Client: What is the target?

Consultant: A coenzyme Q-binding COQ10 START domain protein from unclassified Gammaproteobacteria, possibly just one domain of it. The site is a largely hydrophobic surface formed by a helical stretch and nearby strands and loops. Every structure and binding effect here is computed, not measured.

Client: The target sequence is: MLKNINTKKIVPYSSIQMFELVDNIEDYPKFLPWCVKSFIHSRTNIEVEASLIVGFRGIDKTFSTKNILNKPKKIEIQLLEGPFRSLSGDWTFRDIVNSQSEIELNLSFESSVGPLNHVFENFFEQITKTQVLAFVKRANHLYG

The starting 80-residue minibinder is: DVKIVGVDVEIDDDGFSKVRLTIEEPDDPDLKEKVVDAVGIVFAMANPPDEYTLSYEEESFEEDGKKLLRLDFTAVRIDQ

Structure prediction before any mutation:
């Protein structure tokens, strides 16, 4: 069964500002504690290929993403699959009144071990909340 | 594809998290490494290394004539 997990936040910044912050993958090591280093391999207006080095104490792991861009509304992210039948993510950005925007991080996954879907949902829920807050904190630093 | 035969999860309010995967040992060792990478990445994002000490251990064993791997991911909150 495919699971969809999301976190939303209203911020006093435009969708363009938030899109550019999330798309600036080279900046991630400055403010995401799990991200040791990042690389852009290629970039067009609609597609970015990047690698991230993720810090897992005692283990540094590299994974690559392919991001599909619909500026300023959406960034789709293809993530590494492991014990999951499928795993993907996306960011959406929607302008609202008073120069605010709503940002949302979505994760979609399907576990090959059905009885434990609830447990993996909790980890992914923690991740969506943590990442949204980290980007909001970074936005406050950059734009506030 | 990697066959997962067991998943055990322990999460408590004291800042301890443990995930144990039991898998059949795949013929291709790259398949095991992909599982470890995927779970480890998710685990590190959920338990940020500036707040938690993270560790990983693996152990091979046999049960009923099958070669199995036990993969343990542990997070312990750093004392303040």

Each mutant alters the working design, the best binder so far. Binder K34 has no steady contact, and F43, also in the helix, touches target F123. Briefly: K34L with F43W, and binding?

Consultant: No appreciable predicted effect, so we keep the starting design. L34 reaches target P83 and W43 still meets F123, but the added hydrophobic surface apparently buys little.

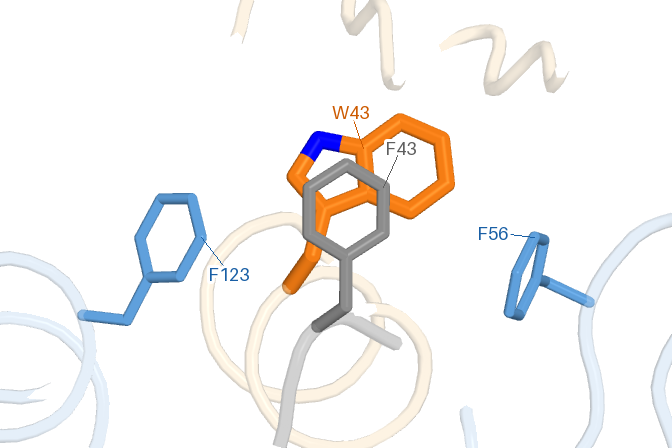
F43W near target F56 and F123, with the old side chain gray, the new one orange and target residues blue. Only one of the repeated predictions is pictured each time, with dashes for its possible hydrogen bonds; the description keeps to bonds found in a majority of the models.

Client: Binder strand residues V7 and V19 touch target L116 and F123, respectively, and helix residue A38 touches P83. Is predicted binding worse or better with V7I, V19Y and A38R?

Consultant: Worse. The mutant has no reliable placement on the target. All three side chains grow, so crowding is possible.

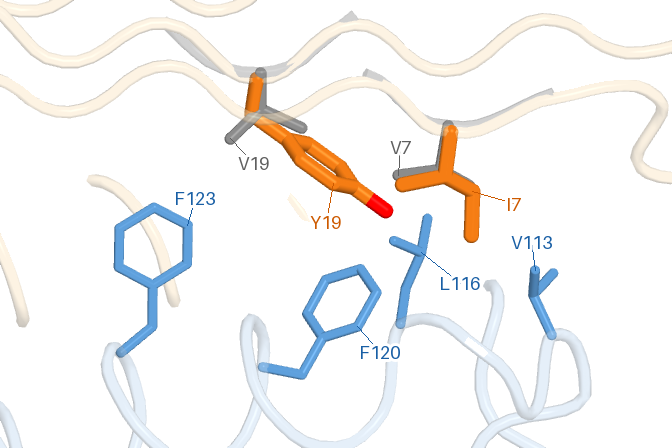
V7I and V19Y overlaid on the working design's pose, near target L116 and F123.

Client: Binder helix residue A46 lies against target F123, Q126 and I127, and strand residue F73 against F56. Would A46L with F73Y bind weaker or stronger?

Consultant: Weaker, the prediction says, and the binding position is uncertain. Leucine may not fit alanine's space, or the tyrosine hydroxyl may suit its surroundings poorly.

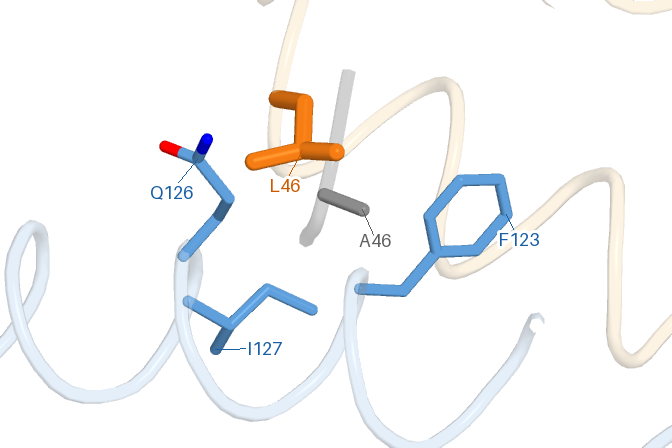
A46L beside target F123, Q126 and I127.

Client: Binder V9 touches target V119. In the helix, D37 forms a salt bridge with target K61, and M45 contacts W34, F63 and I127. Is the V9I, D37T, M45E mutant a stronger binder?

Consultant: No, it is predicted to be far weaker, with no dependable docking. Removing a charge pair while putting a carboxylate among hydrophobic residues could be doubly costly.

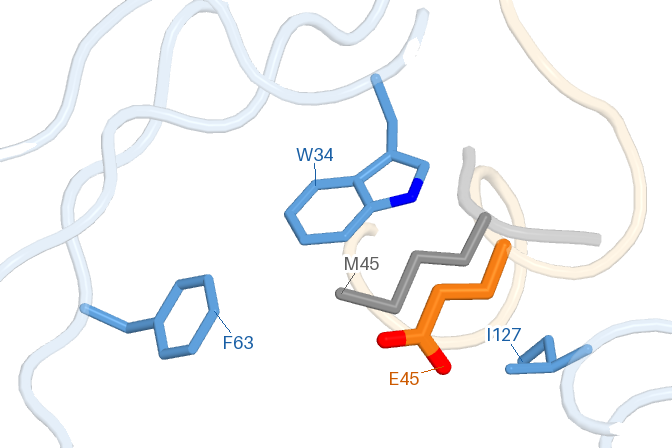
M45E overlaid on the working design's pose, near target W34, F63 and I127.

Client: Binder D37 pairs with target K61, loop residue D50 touches P33, and strand residue Y56 meets target F56. Do D37R, D50Q and Y56K strengthen binding?

Consultant: No, predicted binding weakens, and the placement is unclear. Arginine could repel K61, and lysine gives up an aromatic contact.

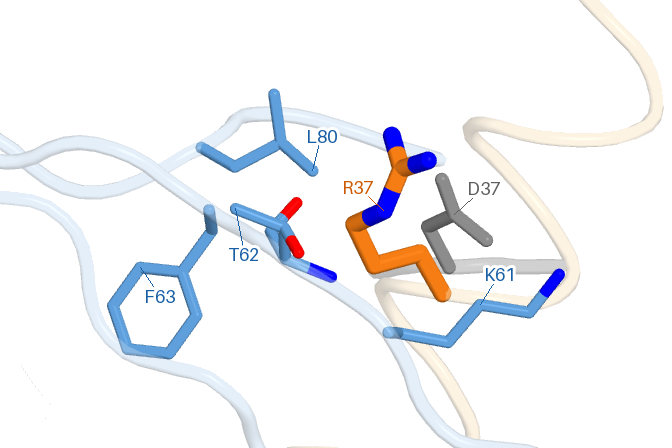
D37R overlaid on the working design's pose, near target K61 and F63.

Client: In the binder helix, I41 touches target V54 and F63, while A44 only grazes W34 and V54 through F56. Briefly: I41F with A44L, and binding?

Consultant: A predicted improvement, making this the working design. F41 keeps isoleucine's partners and adds target F84, while L44 rests against W34. Together they probably fill spare hydrophobic space.

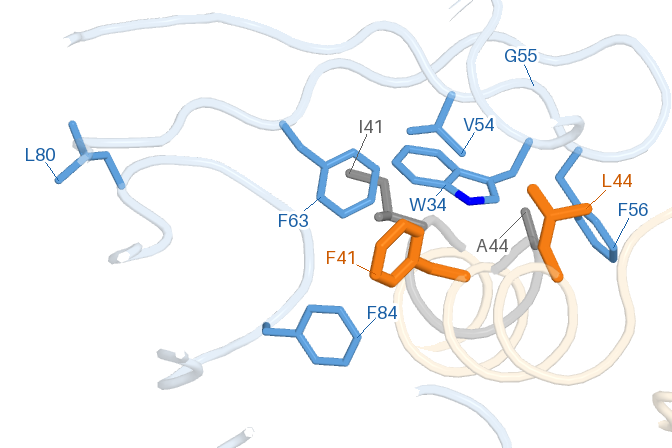
I41F and A44L among target W34, V54, F63 and F84.

Client: Binder A38 touches target P83, and strand residue L54 has no consistent partner. Is predicted binding worse or better with A38Q and L54Y?

Consultant: Better, so both are carried forward. Q38 hydrogen-bonds to target S111, S112 and the P83 backbone, and touches F84, L116 and F120. Y54 meets target F56 and hydrogen-bonds to the R57 backbone. Both combine packing with a polar tip, so either could help.

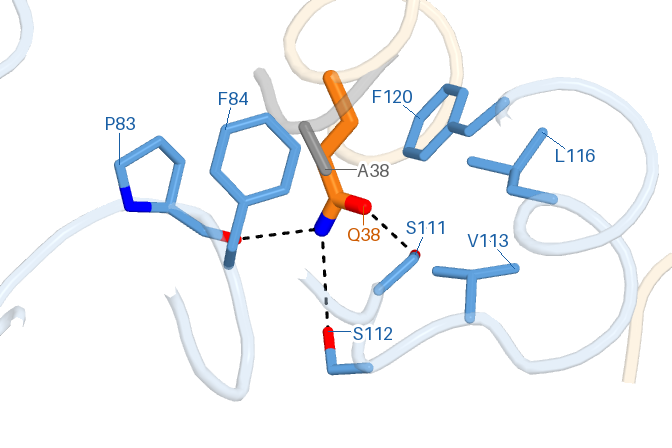
A38Q near target P83, F84, S111 and S112.

Client: Binder helix residue V42 now sits among target F84, F109, F120, F123 and I127, and D50 forms a salt bridge with K137. Would V42Y with D50N bind weaker or stronger?

Consultant: Much weaker, by prediction. Y42 loses F123, N50 trades the salt bridge for contact with P33, and binder Y54 loses its partners. Excess bulk or lost charge could be responsible.

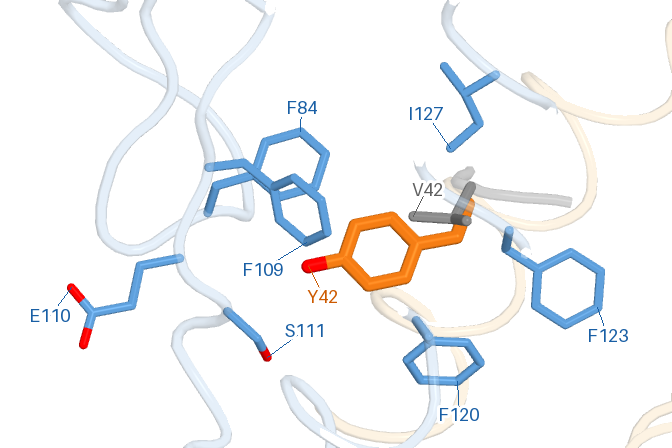
V42Y among target F84, F109, F120, F123 and I127.

Client: Binder Q38 has its hydrogen bonds, and V42 its aromatic neighbors. Is the Q38M, V42I mutant a stronger binder?

Consultant: No, it is predicted to be weaker. M38 still touches target P83, F84 and L116 but loses the hydrogen bonds, and I42 retains only F120 and F123. Extra hydrophobicity seems no substitute for fit.

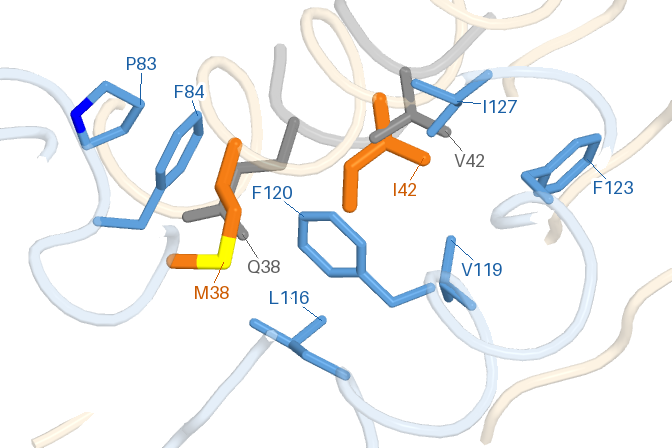
Q38M and V42I near target P83, F84, F120 and F123.

Client: Binder Q38 bonds to target P83, S111 and S112, and strand residue Y52 touches P33. Do Q38N and Y52R strengthen binding?

Consultant: No, modelled binding weakens. N38 keeps the bonds to P83 and S111 but misses S112, R52 finds no steady partner, and the salt bridge to target K137 disappears. Shorter reach or the missing ring may matter.

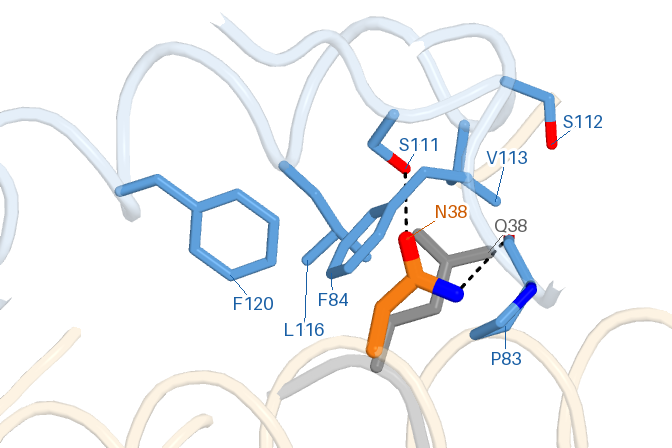
Q38N near target P83, S111 and S112.

Client: Binder strand residue I11 touches target Q126, and loop residue N47 brushes T130. M45 contacts W34, I127 and Q131, with backbone hydrogen bonds to T130 and Q131. Briefly: I11K, M45L and N47M, and binding?

Consultant: A predicted improvement, giving a new working design. K11 hydrogen-bonds to the target N122 backbone, and both K11 and M47 lie against F123. L45 retains W34, I127 and the Q131 bond. Fuller coverage of F123 may explain the gain, though no mutation is isolated.

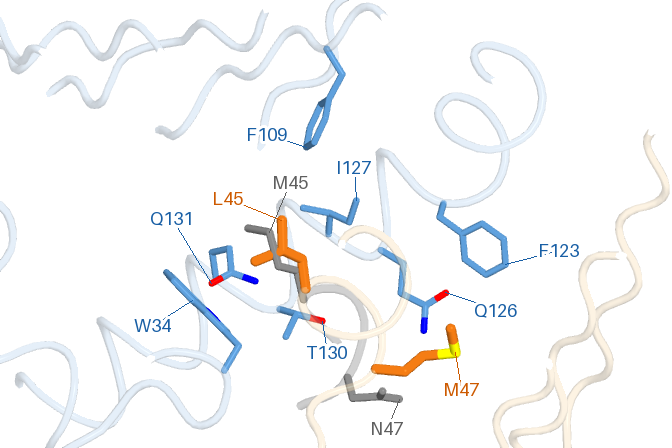
M45L and N47M near target W34, F123, I127 and Q131.

Client: Binder F41 touches target F63. A46 touches F123 and Q126, with backbone hydrogen bonds to Q126 and T130. Is predicted binding worse or better with F41H and A46D?

Consultant: Far worse. The binder shifts, leaving H41 without a steady contact and D46 just grazing target P33. These positions probably tolerate polarity poorly.

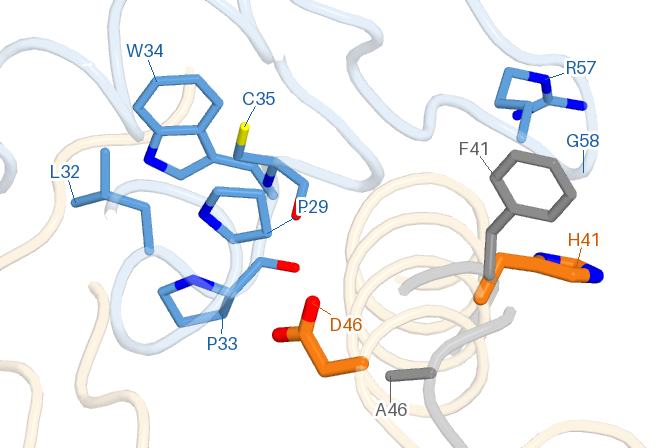
A46D and F41H near target P33 and W34, with the earlier binder overlaid on the mutant's pose.

Client: Binder D1, in a loop, has no regular contact, L44 now touches target F56, and A46 sits against F123 and Q126. Would D1K, L44M and A46I make binding weaker or stronger?

Consultant: Far weaker, in the prediction. K1 stays unengaged, M44 adds target G55, and I46 adds I127 but loses the Q126 bond. Binder V7, V9 and K11 lose contacts too, suggesting that bulk at 46 disturbs the seating.

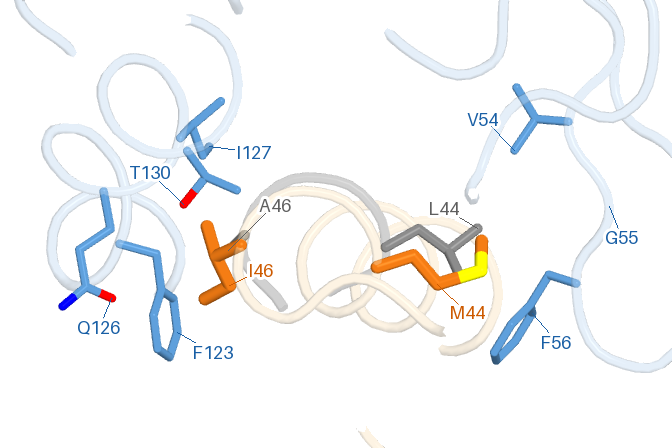
A46I and L44M near target G55, F56, F123 and I127.

Client: Binder Q38 now touches target P83 and L116, and A46 has the same partners. Is the Q38W, A46M mutant a stronger binder?

Consultant: No, it is predicted to be much weaker. W38 spreads across target F84, S111, L116, F120 and F124, and M46 adds F120 and I127. Yet the Q126 bond and the same strand contacts vanish, so larger side chains may again disturb the fit.

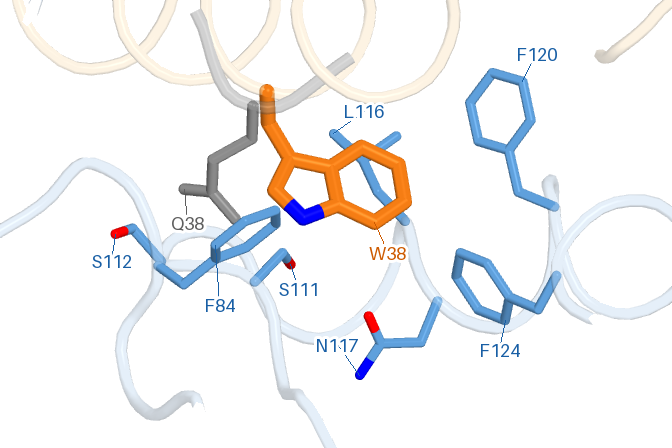
Q38W among target F84, S111, L116, F120 and F124.

Client: Binder V42 touches target F120 and F123, and F43 touches F123. Do V42I and F43L strengthen binding?

Consultant: No, predicted binding weakens. I42 adds target F84 and V119, and L43 still meets F123, so the contacts don't explain the drop.

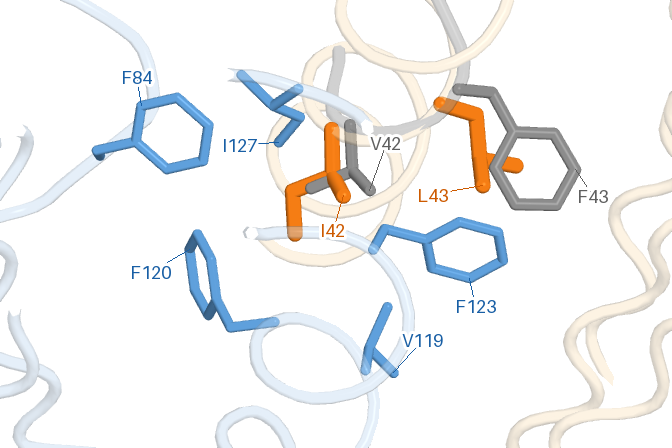
V42I and F43L near target F84, V119, F120 and F123.

Client: Binder V9 touches target V119, N122 and F123. L45 contacts W34 and I127, and its backbone bonds to Q131. Briefly: V9N with L45R, and binding?

Consultant: A large predicted loss. N9 only skims F123, and binder K11 loses its bond to N122. R45 keeps leucine's contacts but brings charge into hydrophobic surroundings. Either polar replacement could be costly.

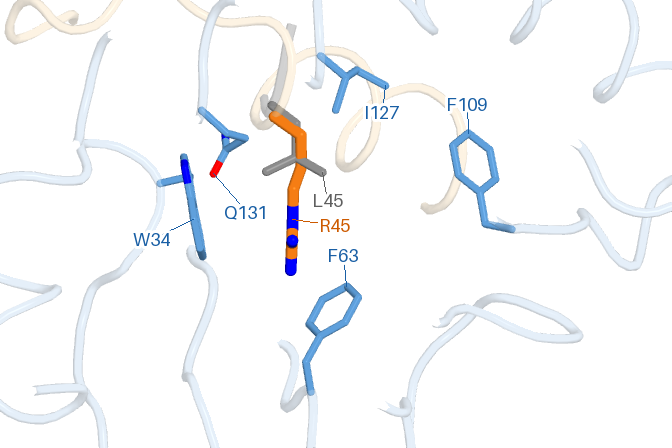
L45R near target W34, I127 and Q131.

Client: Which design is best overall?

Consultant: The one carrying I11K, A38Q, I41F, A44L, M45L, N47M and L54Y. It has a confidently modelled interface and is predicted to bind far better than the start.

Its sequence is: DVKIVGVDVEKDDDGFSKVRLTIEEPDDPDLKEKVVDQVGFVFLLAMPPDEYTYSYEEESFEEDGKKLLRLDFTAVRIDQ

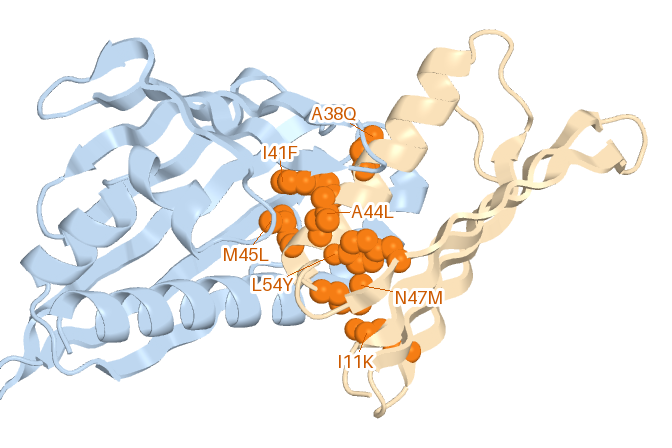
The final complex, with the target pale blue, the binder pale orange and side chains differing from the start as orange spheres.

Client: What does this target want from a binder?

Consultant: Mutations always came in groups, so individual preferences are inferred. The predictions favor a binder helix with aromatic F41 against target F63, leucines at 44 and 45 against target F56, W34 and I127, and compact V42 and A46 against the target helix. Binder V9, K11, V19, F43 and M47 also surround target F123.

They favor an acid at binder 37 facing target K61, and glutamine at 38 near P83. Y54 arrived with that glutamine, but neither its contacts nor the glutamine's hydrogen bonds persist in the final model.

They disfavor charge at binder 45, polar replacements at 9 and 41, and larger side chains at 42 or 46, even ones that add contacts.